Q: The target is the Antitoxin Xre/MbcA/ParS-like toxin-binding domain-containing protein.

Target sequence: MKTNITQSNVESKVVLAKSLLNTADQLGLKEAQLASESGVHCDTISSFKANPELDPATKQGELAILLIDIYRAVYVLSGGDSEWIHYFMNSYNEATKGVPIEQIQTISGLTTVLHFVDSVRAKM

Starting minibinder sequence: SREARRRHLEKVYRYLIDELAEEDPEAAERLRRRLEEAKRSGSMEDLARLLEEIAREVEKTDNPEARWLAQSLAEFEAKQ

The predicted pose of the binder on its target:
């Protein structure tokens, strides 16, 4: 079955957007924090949730991919324990020099947290 | 599930002990033996006691990633 290029692009944008929304829920991000991390304006979060599409080739899409990568790494580190994931995101981390839920709201903090979780996961 | 949590903890303990071995191979070897004993016994109590000892030894190292993971896991498990 031949996939239409335009339909395939829409499907991948929907998958990314839904993955971002699931990630935000699993990491415990509030709507304002998600808006700050993703670059999606807070007033449009409701519209985004109603019709989720996110282009991976945009800055917003690239930030979303990084946050999703953090979640995937934290999920592995936690063994899927939602309470530990919450603890990780909301506790001061001496290795990252900050609180991950706050750090992911800047590009530098986002990449610092990602590097940390990837480094530990790779050695496990 | 309890069994899945147990297997995950054993993986994390192995990682922490391996990191400890870079700075204190004698302590790491002792803790490896205790991990194998805890795996045979199946006792979550034995794993909890072992975690406290692992965290104590890892705290002495110059490895902030291992120190953070050991400390955070020990604090989290103590609240369970």
């Amino acid at each position: 079955m031949k996939t239409n290029i335009t339909q395939s692009n829409v499907e991948s944008k929907v998958v990314l957007a839904k993955s971002l929304l699931n990630t935000a829920d699993q990491l415990g991000l509030k709507e304002a924090q998600l808006a700050s991390e993703s670059g999606v304006h807070c007033d449009t979060i409701s519209s985004f949730k109603a019709n989720p599409e996110l282009d991976p080739a945009t800055k917003q899409g690239e930030l979303a991919i990084l946050l999703i990568d953090i979640y995937r790494a934290v999920y592995v580190l936690s063994g899927g324990d939602s309470e530990w994931i919450h603890y990780f995101m909301n506790s001061y981390n001496e290795a990252t020099k900050g609180v991950p839920i706050e750090q992911i709201q800047t590009i530098s903090g986002l990449t610092t947290v990602l590097h940390f979780v990837d480094s530990v996961r790779a050695k496990m | 599930s309890r069994e899945a949590r147990r297997r995950h903890l054993e993986k994390v303990y192995r990682y922490l002990i391996d990191e400890l071995a870079e700075e204190d191979p004698e302590a790491a070897e002792r803790l490896r033996r205790r991990l194998e004993e805890a795996k045979r016994s199946g006792s979550m109590e034995d794993l909890a006691r072992l975690l406290e000892e692992i965290a104590r030894e890892v705290e002495k190292t110059d490895n902030p990633e291992a120190r953070w993971l050991a400390q955070s896991l020990a604090e989290f498990e103590a609240k369970q």

A: All structures and outcomes discussed here come from computation, not from experiment.

Q: After Tyr15Asp/Glu19Trp/Arg67Met, is the binder predicted to attach to the target better than before?

A: No, it is predicted to attach less well, so the starting sequence remains the working design. Binder Tyr15, on helix 1, rests against target Val120, Lys123 and Met124, while binder Glu19 and Arg67 only graze the target. The mutant cannot be placed reliably. A short, charged aspartate may suit that largely nonpolar patch poorly, but the other mutations could also contribute.

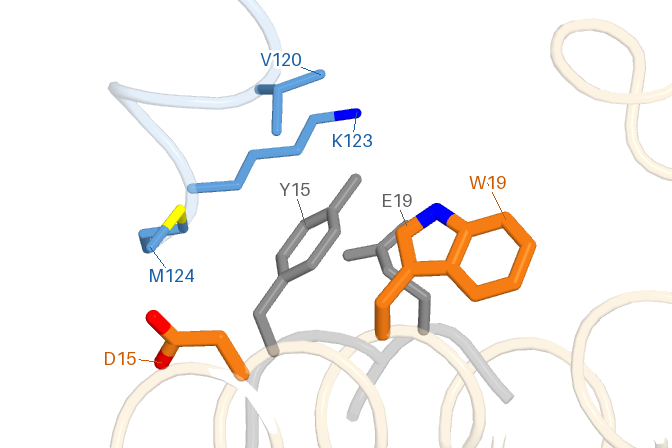
Tyr15Asp and Glu19Trp are overlaid on the earlier design's pose near target Val120, Lys123 and Met124, with old side chains gray, new ones orange and target residues blue. Throughout, dashed lines are the polar contacts of just the one model drawn; the discussion ignores those that don't recur across predictions.

Q: Is His8Phe/Tyr15Phe/Phe76Leu harmful or helpful to the modelled complex?

A: Harmful, and it is dropped. Binder His8 hydrogen-bonds to the backbone of target Leu77 and Gly79, which a phenylalanine side chain cannot do. The binder also loses the hydroxyl of Tyr15 and the ring of Phe76, which lies against target Asp81, Glu83 and Trp84. Any of these losses might matter, and there is no dependable structure of the mutant complex to tell them apart.

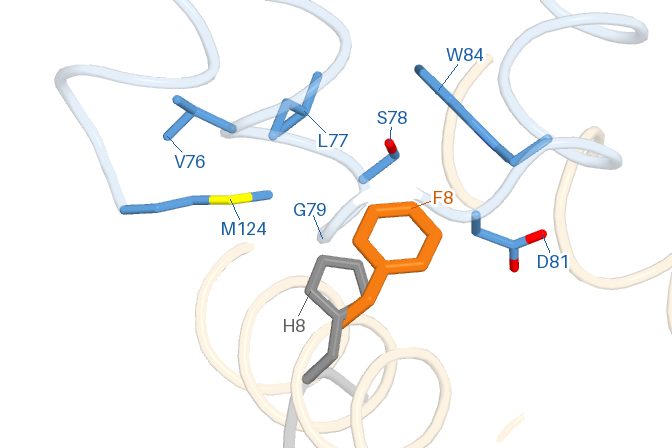
His8Phe is shown with target residues including Leu77, Ser78 and Gly79.

Q: Could Trp68Gln cost the binder some of its grip?

A: No, the predicted grip tightens greatly, and this becomes the working design. The tryptophan, on binder helix 4, touches target Trp84, Phe88, Asn93 and Phe116. Glutamine keeps the contacts with Asn93 and Phe116 and adds a hydrogen bond to the backbone of target Glu94, although binder Glu65 loses touch with target Val120. A slimmer side chain that can pair with the backbone seems to suit this spot better than a bulky ring.

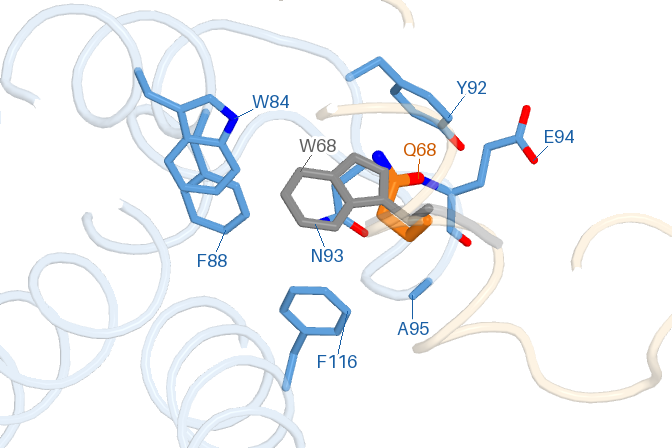
Trp68Gln is shown with target residues including Trp84, Phe88, Asn93, Glu94 and Phe116.

Q: Is Phe76Arg predicted to improve on the working design?

A: No, it is a large step backward, so phenylalanine stays. In the working design, its ring on helix 4 meets target Glu83, Trp84 and Tyr87. Arginine forms salt bridges with target Asp81 and Glu83 and still reaches Trp84, but loses Tyr87. The likely lesson is that these charge pairs, which compete with water, cannot replace a ring seated against the target's aromatic side chains.

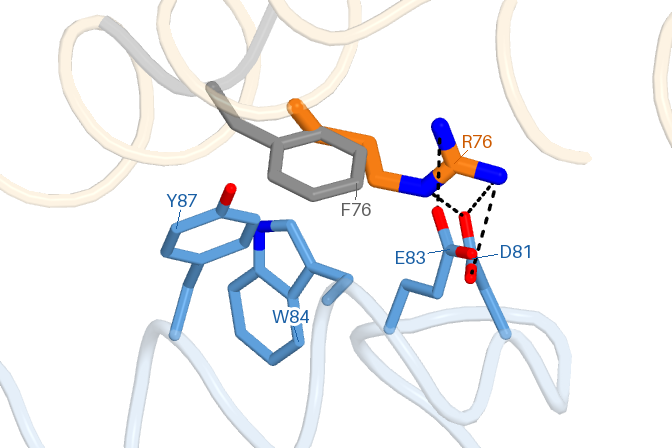
Phe76Arg is shown beside target Asp81, Glu83, Trp84 and Tyr87.

Q: Is Tyr15Met predicted to strengthen or weaken binding?

A: It is predicted to weaken it, and tyrosine is retained. Methionine still touches target Lys123 and Met124 but no longer reaches Val120. New contacts between binder Glu19 and target Lys123, and between binder Leu73 and target Trp84, do not make up the difference. The flat ring probably covers this patch better than a narrow, flexible chain.

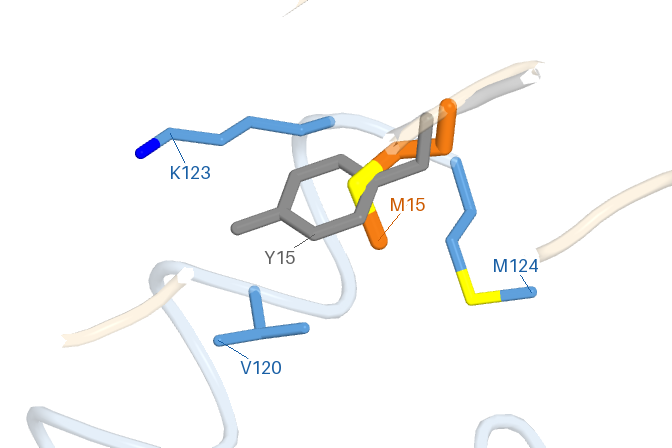
Tyr15Met is shown beside target Val120, Lys123 and Met124.

Q: With Arg5Tyr/Ser72Ile/Phe76Asp, is the binder expected to attach better?

A: No, it is expected to attach far less well, and the working design stands. Before the change, binder Arg5 has no lasting target contact, and binder Ser72 only brushes target Trp84 and Tyr87. The mutant's placement is uncertain. Phe76Asp is a plausible cause, since it removes the ring and brings negative charge toward target Asp81 and Glu83, but it is not tested alone.

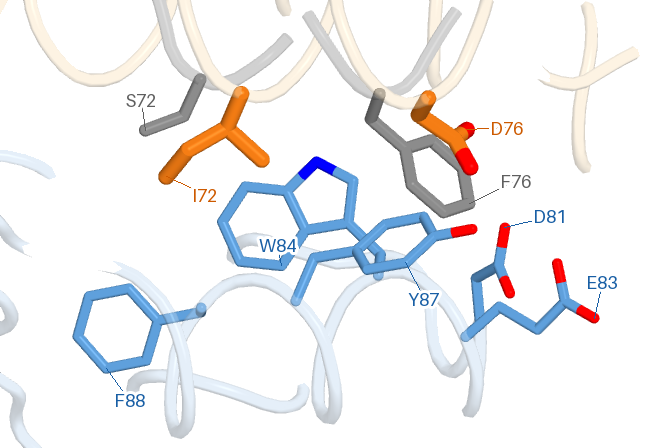
Phe76Asp and Ser72Ile are shown with target Asp81, Glu83, Trp84, Tyr87 and Phe88.

Q: Does Lys11Arg/Leu69Phe harm or help the predicted complex?

A: It helps, and both mutations join the working design. Binder residue 11 touches target Met124 as either lysine or arginine. At binder position 69, on helix 4, leucine meets only target Trp84, whereas phenylalanine also reaches Leu77 and Val120. Binder Phe76 gains contact with target Asp81 as well. Fuller coverage of a hydrophobic surface is the likeliest explanation, though the arginine may share the credit.

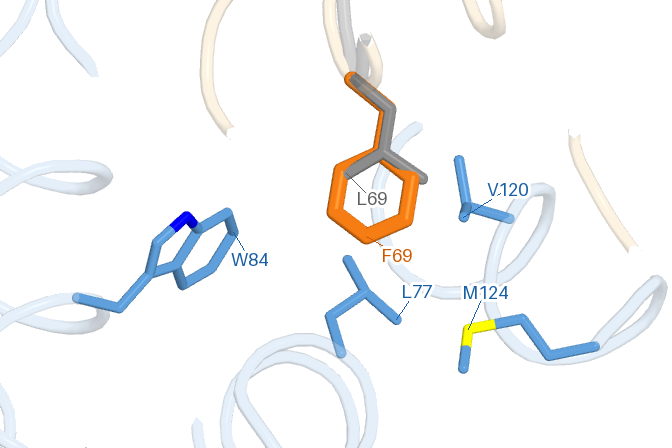
Leu69Phe is shown among target Leu77, Trp84, Val120 and Met124.

Q: Could Arg34Lys loosen the binder's hold?

A: No, the computed hold stays about the same, and the mutation is not carried forward. Neither side chain at this position on binder helix 2 makes lasting contact with the target, and both are positive. Binder Phe76 loses its contact with target Asp81, apparently at little cost.

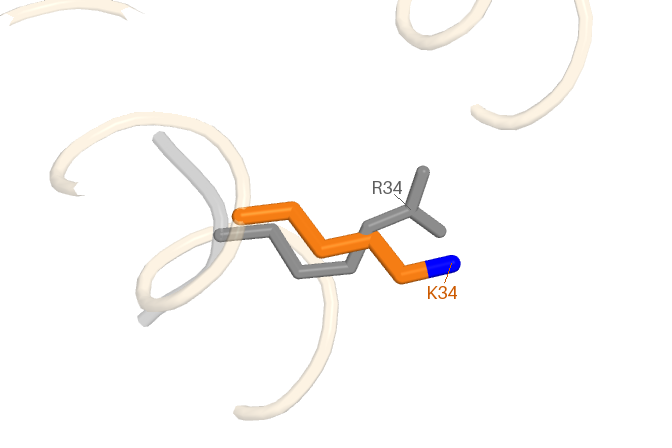
Arg34Lys is shown with no target residue close enough to be drawn.

Q: Is Arg14Tyr/Glu19Gly a predicted improvement on the working design?

A: No, it is a step backward and is set aside. Binder Arg14 and Glu19 lightly touch target Met124 and Lys123, respectively, and neither replacement keeps a stable contact. Elsewhere, binder Glu65 settles against target Ser119 and Val120, and binder Gln68 against target Ala95, while binder Phe76 parts from target Asp81. These mixed changes do not explain the result, though glycine may destabilize helix 1.

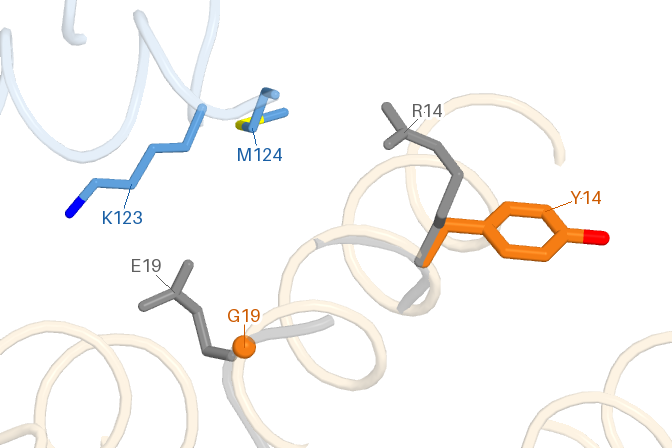
Arg14Tyr and Glu19Gly are shown near target Lys123 and Met124.

Q: Should Val12Leu/Glu65Arg/Phe69Arg strengthen or weaken binding?

A: It is predicted to weaken it greatly and is not kept. Binder Val12 is marginal to the interface, but binder Glu65 lies against target Phe116, hydrogen-bonds to Ser119 and forms a salt bridge with Lys123. Arginine there could repel that lysine, while arginine at binder position 69 would bring charge to a hydrophobic patch. Both reasons are inferences, as no trustworthy bound arrangement emerges.

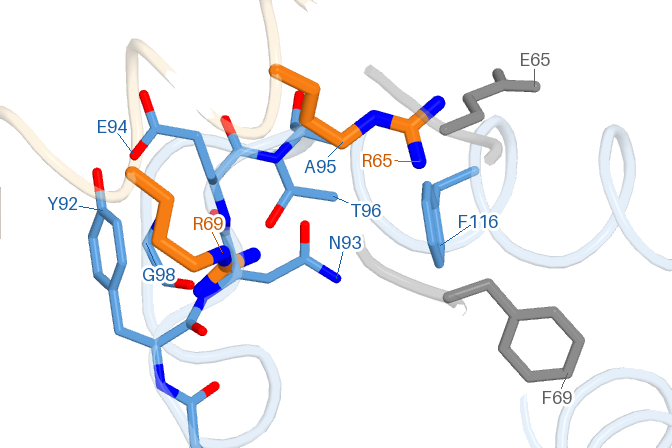
Phe69Arg and Glu65Arg are overlaid on the earlier design's pose, with target residues including Asn93, Glu94, Ala95 and Phe116.

Q: After Leu73Ile/Glu75Asp/Phe76Glu, does the modelled binder attach better?

A: No, it is predicted to attach far less well, so nothing changes. Binder Ile73 leans on target Trp84, which the leucine only skims, and binder Asp75 preserves the hydrogen bond to target Tyr87. Binder Glu76, however, loses the ring's contact with Tyr87 and sits close to the acidic target Asp81 and Glu83. Repulsion and lost aromatic contact probably outweigh gains such as a salt bridge from binder Glu19 to target Lys123, although the mutations are not separated.

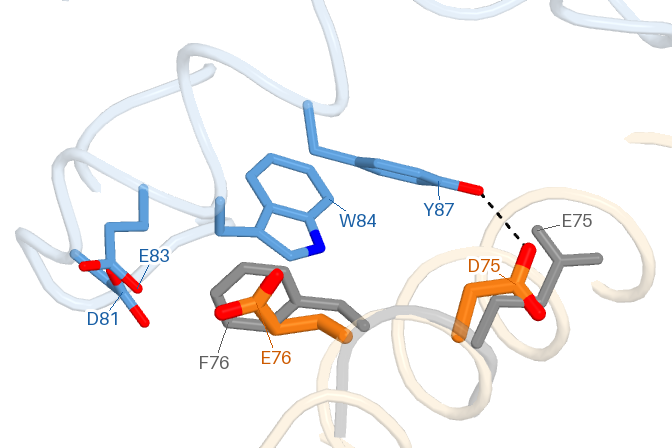
Phe76Glu and Glu75Asp are shown with target Asp81, Glu83, Trp84 and Tyr87.

Q: Is Tyr13Asn/Glu22Lys/Ala74Leu harmful or helpful to the computed complex?

A: Helpful, and all three enter the working design. None of the original residues holds a steady contact with the target, and binder Lys22 actually brings positive charge near target Lys123. Binder Glu65 fits more closely against target Ser119 and Val120, and binder Gln68 against target Ala95. Yet the same gains appear in the unfavorable Arg14Tyr/Glu19Gly mutant, so the contacts leave this improvement unexplained.

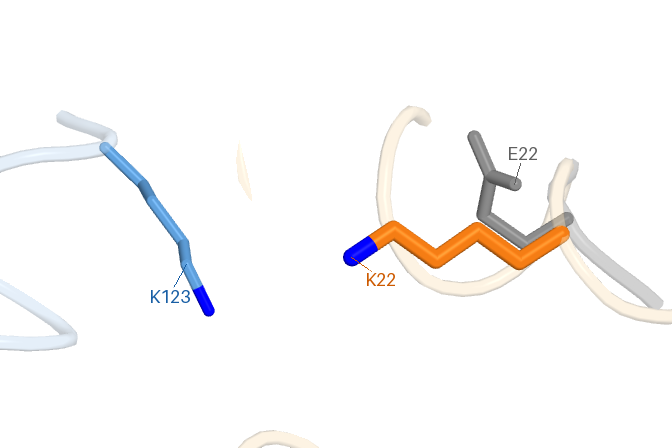
Glu22Lys is shown near target Lys123.

Q: Could Tyr15Trp cost the binder some grip?

A: Yes, the predicted grip loosens sharply, and tyrosine stays. Tryptophan touches the same target residues, Val120, Lys123 and Met124, while binder Glu65 loses its snug fit against target Ser119 and Val120. The larger ring may disturb its surroundings, but the contacts do not clearly account for so large a loss. With methionine also unfavorable, the site seems to select for tyrosine's particular shape or polarity.

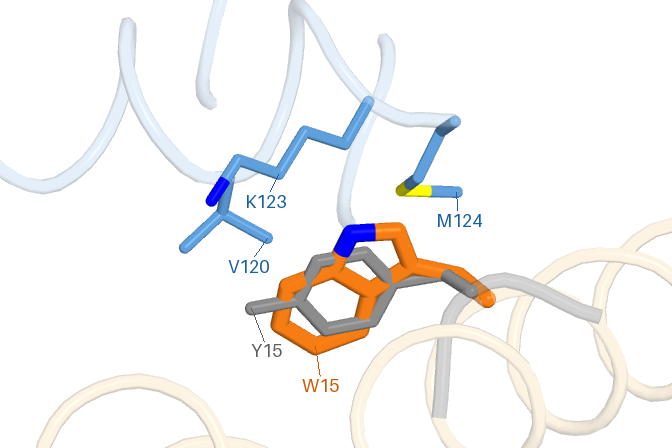
Tyr15Trp is shown beside target Val120, Lys123 and Met124.

Q: Is Tyr15Glu/Gln68Met/Leu73Phe predicted to be an improvement?

A: No, it is a long step backward and is discarded. Glutamate removes the ring at binder position 15, methionine cannot reproduce the glutamine's hydrogen bond to target Glu94, and phenylalanine adds bulk where binder Leu73 already meets target Trp84. Each could hurt, but the mutant complex is too uncertain to show which does.

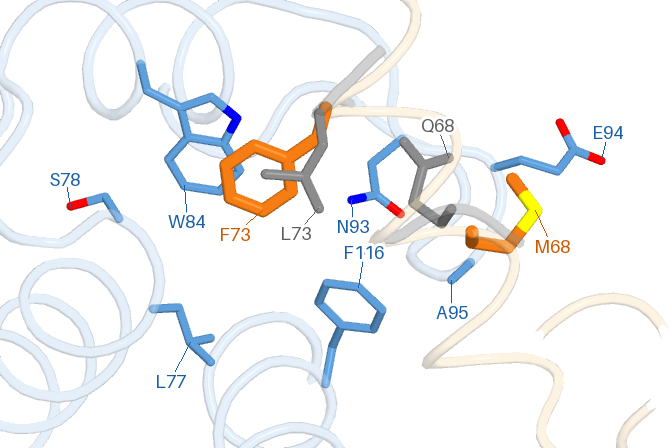
Gln68Met and Leu73Phe are shown with target residues including Trp84, Asn93, Glu94 and Phe116.

Q: Is Glu19Lys/Glu75Lys expected to strengthen or weaken binding?

A: It is expected to weaken it severely, so both glutamates remain. Binder Glu19 sits at the edge of target Lys123, and binder Glu75 both touches and hydrogen-bonds to target Tyr87. Reversing the charges might create repulsion at the first site and break the bond at the second, though no reliable placement is available to confirm either.

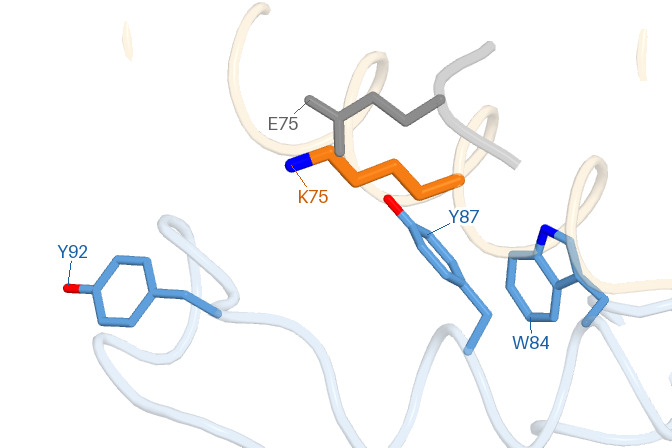
Glu75Lys is overlaid on the earlier design's pose near target Trp84, Tyr87 and Tyr92.

Q: With Glu65Asp/Phe69Glu/Leu73Ser, is the binder predicted to attach better?

A: No, far less well, and the working design is unchanged. Aspartate keeps the charge of binder Glu65 but may be too short to bond with target Ser119 and Lys123. The other mutations put charged or polar groups where binder Phe69 and Leu73 cover target Trp84. Losing that hydrophobic cover is a plausible cause, but the mutant's own contacts cannot be assigned with confidence.

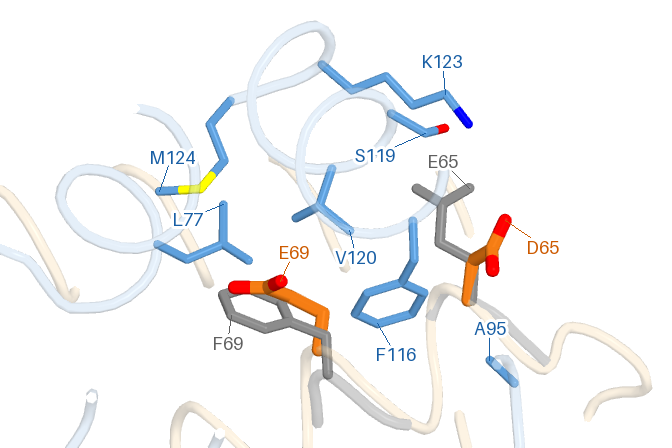
Phe69Glu and Glu65Asp are overlaid on the earlier design's pose, with target residues including Leu77, Phe116, Ser119, Val120 and Lys123.

Q: Which design comes out best overall?

A: The one carrying Lys11Arg/Tyr13Asn/Glu22Lys/Trp68Gln/Leu69Phe/Ala74Leu. It is predicted to bind far better than the start, and its interface is modelled with confidence.

Final sequence: SREARRRHLERVNRYLIDELAKEDPEAAERLRRRLEEAKRSGSMEDLARLLEEIAREVEKTDNPEARQFAQSLLEFEAKQ

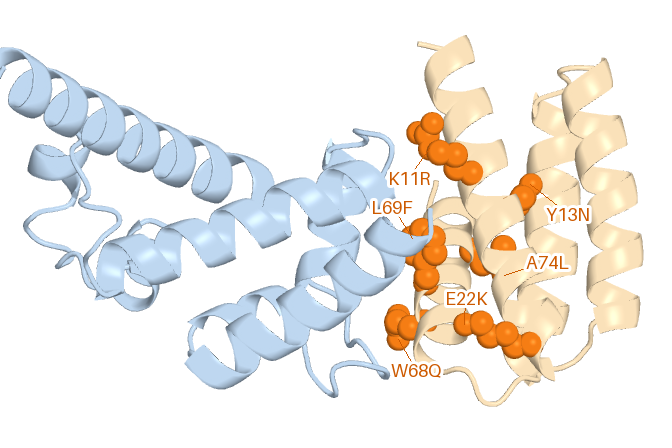
The whole final complex is shown with the target pale blue, the binder pale orange and the side chains that differ from the start as orange spheres.

Q: What does this target want from a binder?

A: The predictions favor a hydrophobic center on binder helix 4. Binder Phe69 spans target Leu77, Trp84, Val120 and Met124, binder Leu73 adjoins target Trp84, and binder Phe76 sets a ring against target Trp84 and Tyr87. On binder helix 1, position 15 favors tyrosine over methionine or tryptophan for covering target Val120, Lys123 and Met124.

Around that center, the favored design places polar side chains with specific partners. The clearest case is binder Gln68, which bonds to the backbone of target Glu94 and fares much better than tryptophan. Binder Glu65 pairs with target Ser119 and Lys123, binder Glu75 with target Tyr87, and binder His8 with the backbone of target Leu77 and Gly79, although these three are only ever changed alongside other residues.

The predictions argue against either charge at binder position 76, even when salt bridges form, and against tryptophan at 15 or 68. Less directly, the combined mutants warn against charge at binder position 69, acids at 15 and charge reversal at 65 or 75.